# Tuning a helical minibinder against a DUF6471 protein

The surface covered by the binder combined stretches of helix with exposed loops. It offered a tryptophan beside a proline, charged arginine and glutamate side chains, and a scattering of other nonpolar groups. This surface belonged to a DUF6471 domain-containing protein from Burkholderiaceae, and the starting design was a 64-residue minibinder that laid two helices across it.

Target sequence: MENCWAKLASRAARGMLARQDMSYADLAGELAIIGVPESPRAVEAKIIRGTFRFTFFLQALVASRADCPYQWAGSLFAEEPWQARTARVFGAEMAGQPWLSWRMLSSRLEEIGVTVEHDSLRAQLESGSFSMTLFLQCATVCRFESVYRFLDASSLNRAAVAGASAP

Starting binder: MSRIVLRMFTRMLNVIERLLREVYEESENLSSEEEKEEAERELEELEAMYSQIRRWRRRFQARQ

The predicted pose of the binder on its target:
């Protein structure tokens, strides 16, 4: 499960940098400017592994000056700690589907082979501590259109089909 | 052929999603606890239908 989604997370970040014509060293420099110091080596390792937190993806988006989804802008550029901004970005996506409970979201994730208890899911998402891979899984089962600027819908759906078919 | 079936499932999902939204928005105008509880049951039923359609759609996708 994590391998497939981690590869997608890595691809999203690498694609974003490629579109901005930025190296990992360039990104590390820009991250330091916005108060998120990371060595170029650490930045590369995070992006290649694809196990980074969604907060890091958002920091990279801001630092690289990539186009920001309309739905995220009010939350992403708020003067708040990064984890709070991260939680608000997720909240902005879920605001379009206010009927979804944490139990319903957990159930949708189970359909694609992602097992997470609904209280644990809530804790991660509300604290802003969740992985980019969990964000992509939620984006897939909830059809967040904002994610399509970073990854094509067919790639996300193939990962979901593979997860649903796993024993 | 499979693209047509997958498009049909996607259209069904869009219809159920619209119903979920409409029931939710109507429930925000209810003052009776009995009516609110019925709306919650309706949302759960619609979500179950949504889930079943999603499972069928994935099954057809997996055949490709």
């Amino acid at each position: 499960m994590e391998n497939c989604w981690a590869k997608l997370a890595s691809r999203a970040a690498r694609g974003m940098l490629a579109r901005q014509d930025m190296s990992y060293a360039d990104l590390a420099g820009e991250l330091a400017i916005i108060g998120v110091p990371e060595s170029p080596r650490a930045v590369e390792a995070k992006i290649i592994r694809g196990t980074f937190r969604f907060t890091f993806f958002l920091q990279a988006l801001v630092a690289s000056r990539a186009d920001c989804p309309y739905q995220w802008a009010g939350s992403l550029f708020a003067e708040e700690p990064w984890q709070a901004r991260t939680a608000r970005v997720f909240g902005a996506e879920m605001a379009g589907q206010p009927w979804l409970s944490w139990r319903m979201l957990s159930s949708r994730l189970e359909e694609i082979g992602v097992t997470v208890e609904h209280d644990s899911l809530r804790a991660q998402l509300e604290s802003g501590s969740f992985s980019m891979t969990l964000f992509l899984q939620c984006a897939t089962v909830c059809r967040f259109e904002s994610v399509y600027r970073f990854l094509d819908a067919s790639s996300l759906n193939r990962a979901a089909v593979a997860g649903a078919s796993a024993p | 052929m499979s693209r047509i079936v997958l498009r049909m499932f996607t259209r069904m999902l869009n219809v159920i999603e619209r119903l979920l939204r409409e029931v939710y928005e109507e429930s925000e105008n209810l003052s009776s606890e009995e009516e609110k509880e019925e709306a919650e049951r309706e949302l759960e039923e619609l979500e179950a239908m949504y889930s079943q359609i999603r499972r069928w759609r994935r099954r057809f996708q997996a055949r490709q």

The binder's first helix met the target's P98, W99 and R143, along with the backbone of G96. Its second helix ran from the target's W99 past M104, R108 and E111 to V161. All structures were computer models, and the effects on binding were predicted from them, not measured. Each trial made a substitution in the current lead, meaning the best design up to that point, and was compared with it.

1. E47V replaced a glutamate in the binder's second helix that rested against the target's M104 and formed a salt bridge with R108. Predicted binding was weaker. Valine touched the target's R103 and M104, but the binder shifted: its N14 and E17 let go of target R143, E17 paired with target R108 instead, and its R21 lost the hydrogen bond to target G96. The original salt bridge may have helped hold the binder in register.

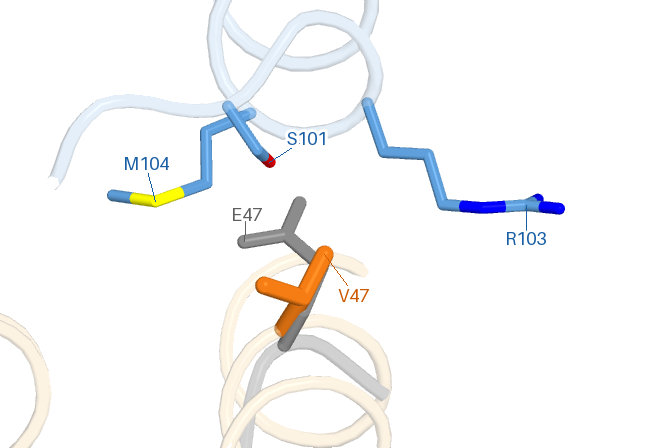
E47V near target S101, R103 and M104, with the old binder laid onto the new pose, the old side chain gray, the new one orange and target residues blue. Throughout, dashed lines are the polar contacts of just the one model drawn; the text follows the consensus of the predictions, so the two can differ.

2. E47L exchanged the same glutamate, the partner of target M104 and R108, for leucine. Binding was predicted to be far weaker. The model could not place this binder reliably, so its contacts could not be interpreted, although leucine has no way to pair with an arginine's charge.

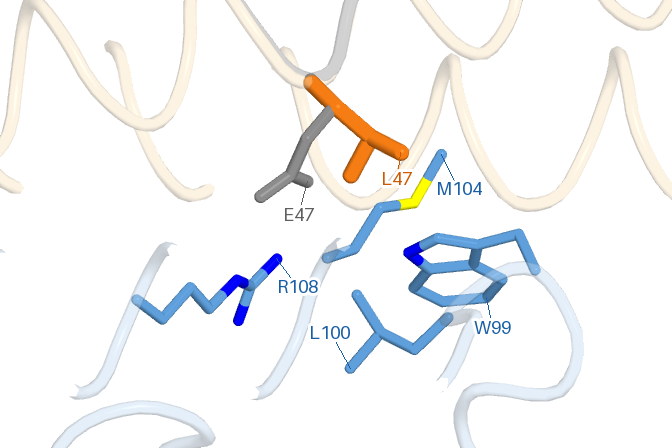
E47L laid onto the earlier design's pose, with target W99, L100, M104 and R108.

3. N14D altered a first-helix asparagine that hydrogen-bonded to the target's R143. Predicted binding grew stronger, and this design became the current lead. Aspartate formed a salt bridge with the same arginine. Because the two side chains are nearly identical in size and shape, the added negative charge was the likely source of the gain.

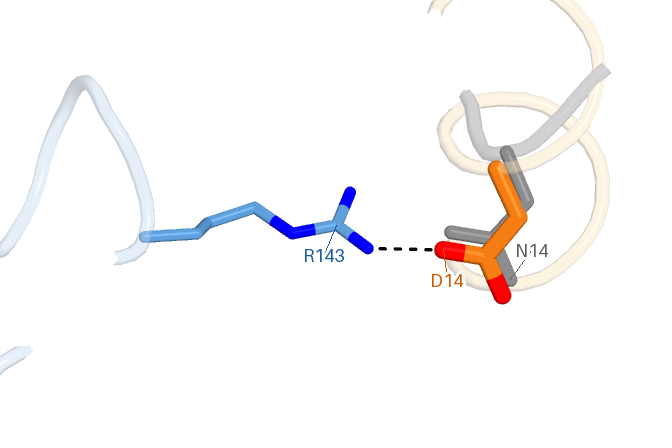
N14D beside target R143.

4. L20M changed a first-helix leucine that lay against the target's W99. The result was stronger predicted binding, so M20 joined D14 in the current lead. Methionine stayed on the tryptophan, while binder L43 regained contact with that ring and binder Y50 lost its hydrogen bond to target R143. A flexible, unbranched side chain may have let both helices settle more comfortably around the tryptophan.

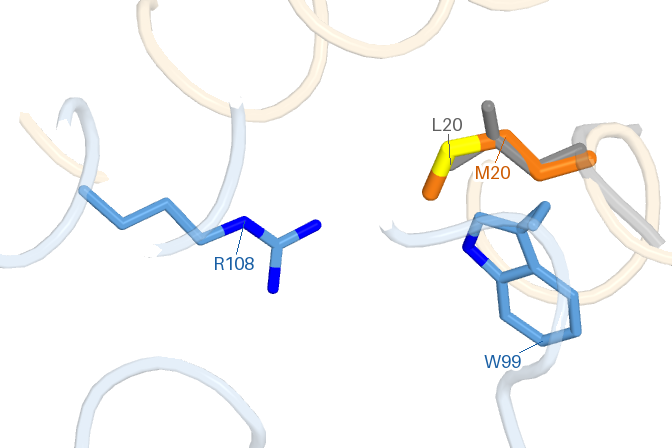
L20M with target W99 and R108.

5. E47D shortened the binder glutamate that touched target M104 and paired with R108, preserving its charge. This weakened predicted binding. Aspartate kept both contacts, but binder S51 lost its hydrogen bond to target E111. Charge alone was apparently insufficient, perhaps because a shorter side chain could reach the arginine only at some cost to the fit nearby.

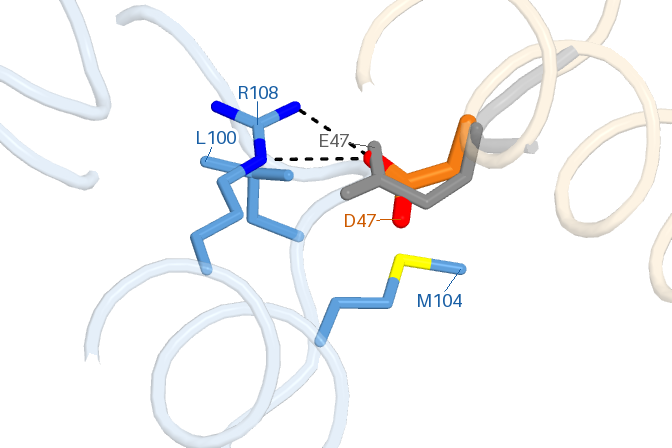
E47D among target L100, M104 and R108.

6. Y50F removed the hydroxyl from a second-helix tyrosine that leaned on the target's R108. Predicted binding was essentially unchanged, and the current lead kept tyrosine. Phenylalanine contacted target R108 and R143, and binder T10 and L13 gained backbone hydrogen bonds with R143. The hydroxyl seemed dispensable, consistent with its hydrogen bond having already disappeared.

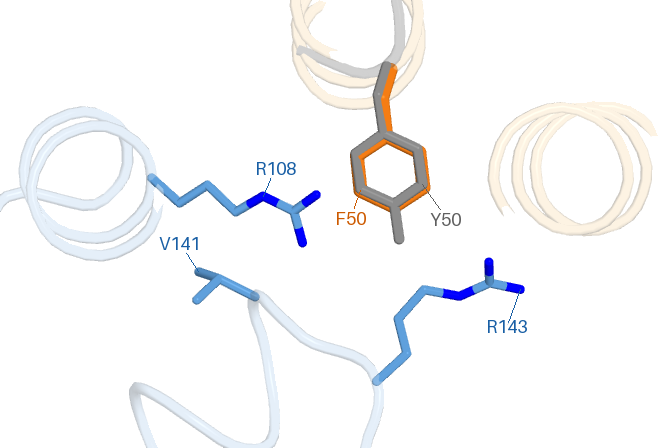
Y50F with target R108, V141 and R143.

7. E47N put a short, neutral amide in place of the glutamate spanning target M104 and R108. The variant had weaker predicted binding. Asparagine still touched M104 but offered R108 only a hydrogen bond, and binder R54 moved out of contact with that arginine. A neutral partner was probably a poor replacement for a charged one.

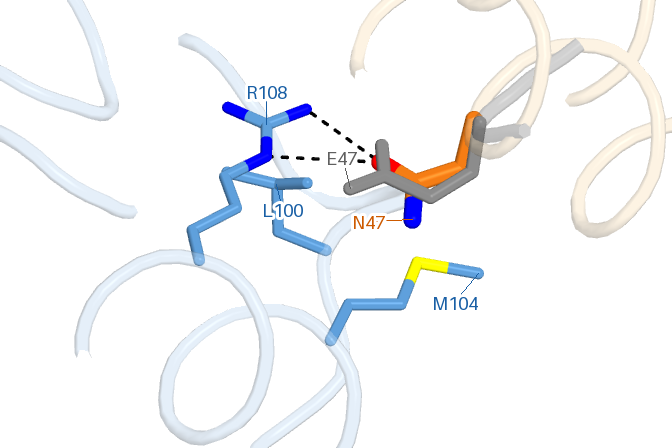
E47N near target L100, M104 and R108.

8. Y24W enlarged a first-helix aromatic residue that covered the target's P98 and W99. Predicted binding held about level, and the substitution was not kept. Tryptophan covered the same loop residues, while binder R57 came near the similarly charged target R143. Either ring appeared adequate for this patch.

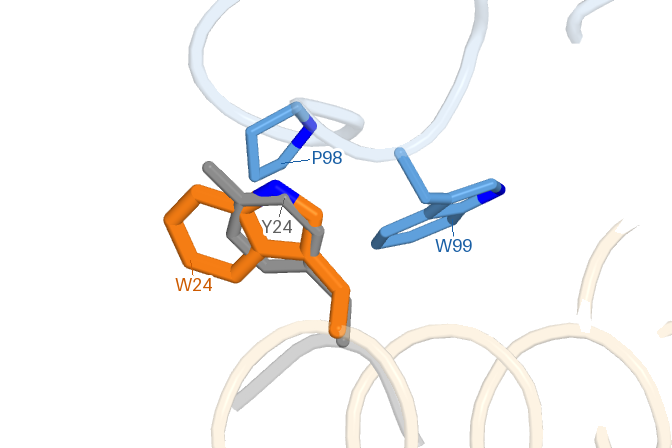
Y24W against target P98 and W99.

9. R58L replaced an arginine late in the second helix that formed a salt bridge with target E111 and touched I112, V161 and A164. There was little change in predicted binding, so arginine stayed. Leucine gave up the salt bridge and sat against target A160, V161 and A164, while binder R54 stopped packing against target R108. A good nonpolar fit may have offset the lost charge pair.

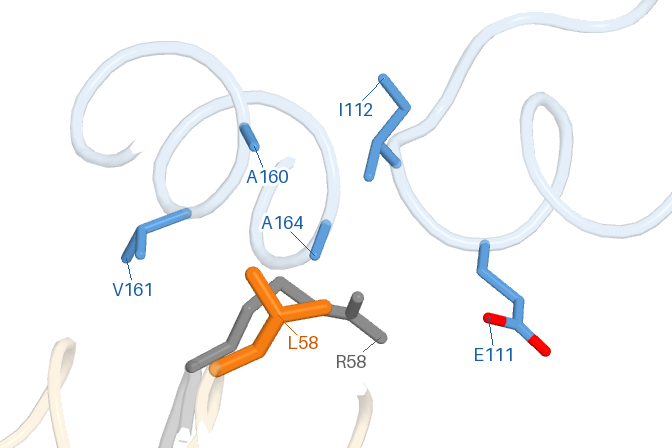
R58L with target E111, I112, A160, V161 and A164.

10. L13R introduced a positive charge where a first-helix leucine rested on the target's R143. Predicted binding came out weaker. The new arginine still touched R143, bringing like charges together, and binder Q61 lost contact with target V161. Repulsion between the arginines was the simplest explanation.

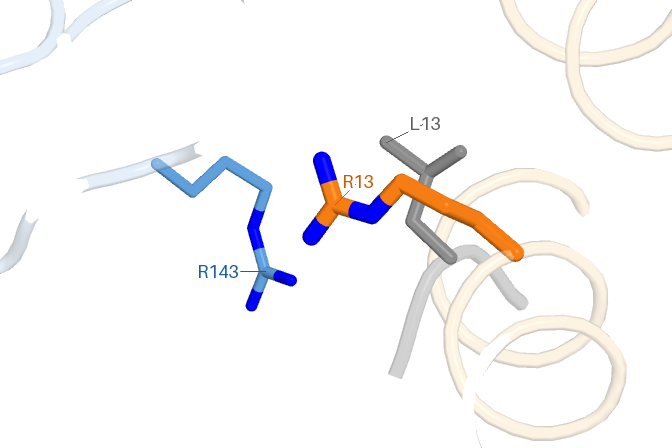
L13R beside target R143.

11. E17Q neutralized a first-helix glutamate that formed a salt bridge with target R143. Binding was predicted to be about the same, and glutamate remained. Glutamine hydrogen-bonded to R143 and touched target W99, while binder Y50 and the backbone at binder L13 also gained hydrogen bonds with R143. These contacts may have compensated, particularly with binder D14 still supplying a negative charge.

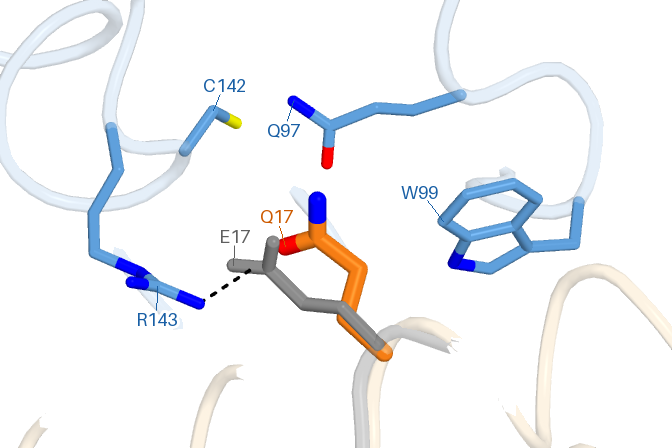
E17Q with target Q97, W99, C142 and R143.

12. R55K swapped one positive residue for another at a second-helix position paired with the target's E111. Predicted binding barely moved, leaving the current lead as it was. Lysine touched E111 without forming the salt bridge, which suggested that this particular bridge contributed little, at least while a positive charge stayed nearby.

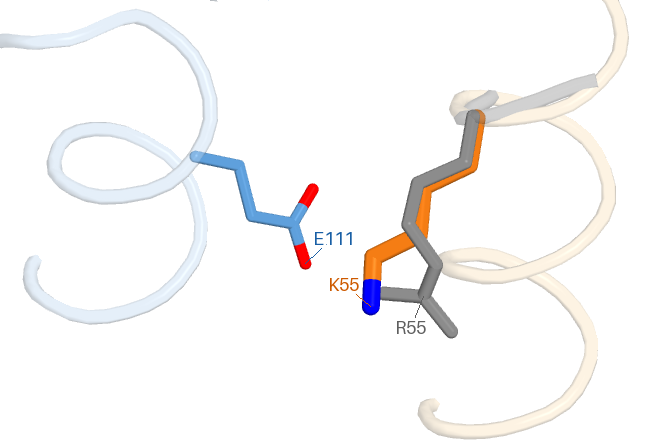
R55K beside target E111.

13. D14H replaced the binder aspartate that formed a salt bridge with target R143. Weaker predicted binding followed. Histidine lay against the arginine and hydrogen-bonded to it, but binder L13 lost its own contact there. Since histidine is usually neutral, this agreed with the comparison between asparagine and aspartate: position 14 seemed to prefer a negative charge.

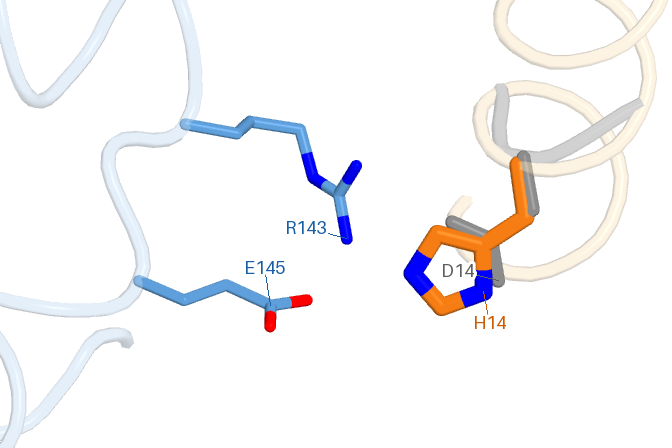
D14H near target R143 and E145.

14. E47Q preserved the length of the glutamate contacting target M104 and R108 while removing its charge. The prediction was for weaker binding. Glutamine kept the M104 contact and hydrogen-bonded to R108, but binder R54 lost both its contact with R108 and its salt bridge to target E111. Taken with the other substitutions here, this implied that position 47 needed both length and charge.

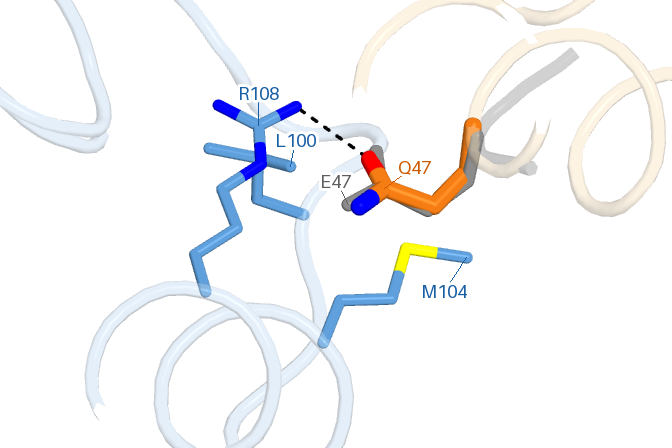
E47Q among target L100, M104 and R108.

15. T10D changed a first-helix threonine that only grazed the target's R143. Predicted binding became stronger, and D10 was carried forward with D14 and M20. The new contact with R143 was a backbone hydrogen bond, with no salt bridge. Extra negative charge near the arginine may have helped, although the contacts did not establish what the side chain contributed.

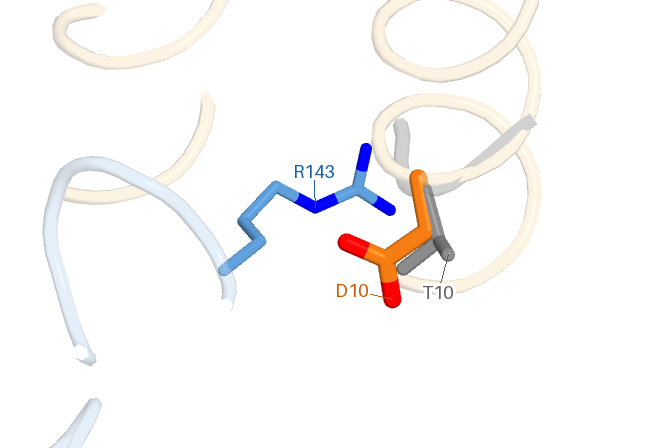
T10D beside target R143.

16. Y24W was tried on the updated lead, where the binder's tyrosine still lay over target P98 and W99. Once again predicted binding was about equal, and tyrosine was retained. Tryptophan met the same partners, so its larger ring apparently found nothing more to gain.

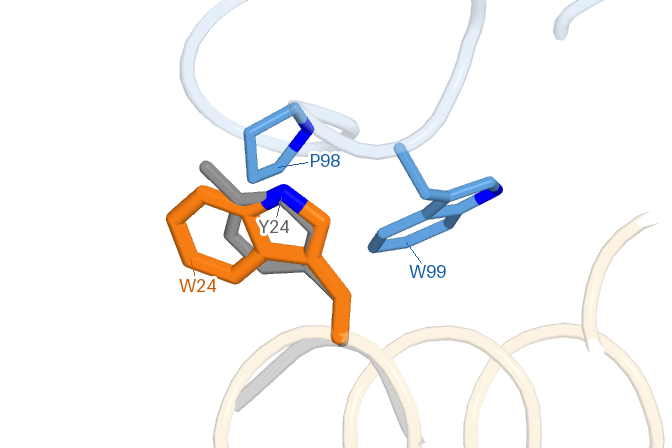
Y24W with target P98 and W99.

17. L30M altered a leucine in the binder's connecting loop that had no consistent contact with the target. It made no appreciable difference to predicted binding and was not adopted. Methionine found no lasting partner either, probably because the position lay outside the interface.

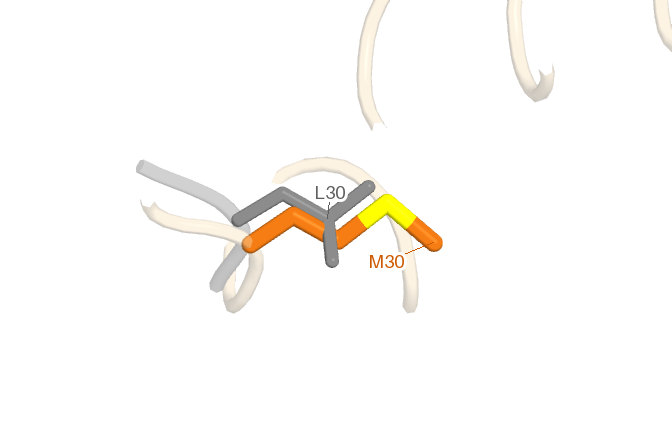
L30M, with no target residue close enough to be drawn.

The best design overall was the lead from trial 15, carrying T10D+N14D+L20M. Its predicted binding was far stronger than that of the starting design, and its interface was modelled with confidence.

Final binder: MSRIVLRMFDRMLDVIERLMREVYEESENLSSEEEKEEAERELEELEAMYSQIRRWRRRFQARQ

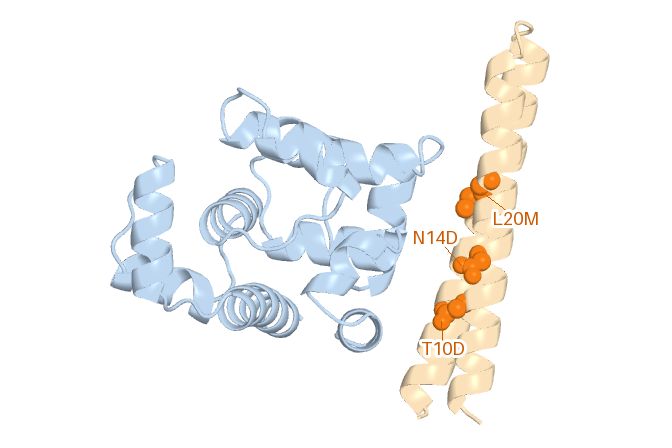
The whole final complex, with the target pale blue, the binder pale orange and the side chains changed by T10D+N14D+L20M as orange spheres.

For this target, the predictions favored acidic partners for the arginines at the site. Target R143 was best served by binder aspartates at 10 and 14, alongside L13 and E17, although glutamine did about as well at 17. Target R108 called for glutamate at binder position 47, which also lay against target M104 and outperformed every replacement tried. An aromatic ring at binder position 50 flanked the same arginine, with or without its hydroxyl.

Around target P98 and W99, the favored arrangement had methionine at binder position 20 and an aromatic ring at 24, supported by binder R21 and L43, which were not varied. The region near target E111 and V161 was more forgiving, accepting lysine at binder position 55 or leucine at 58. The predictions argued against placing a positive charge at 13, giving up the negative charge at 14, or using a shorter, neutral or nonpolar side chain at 47.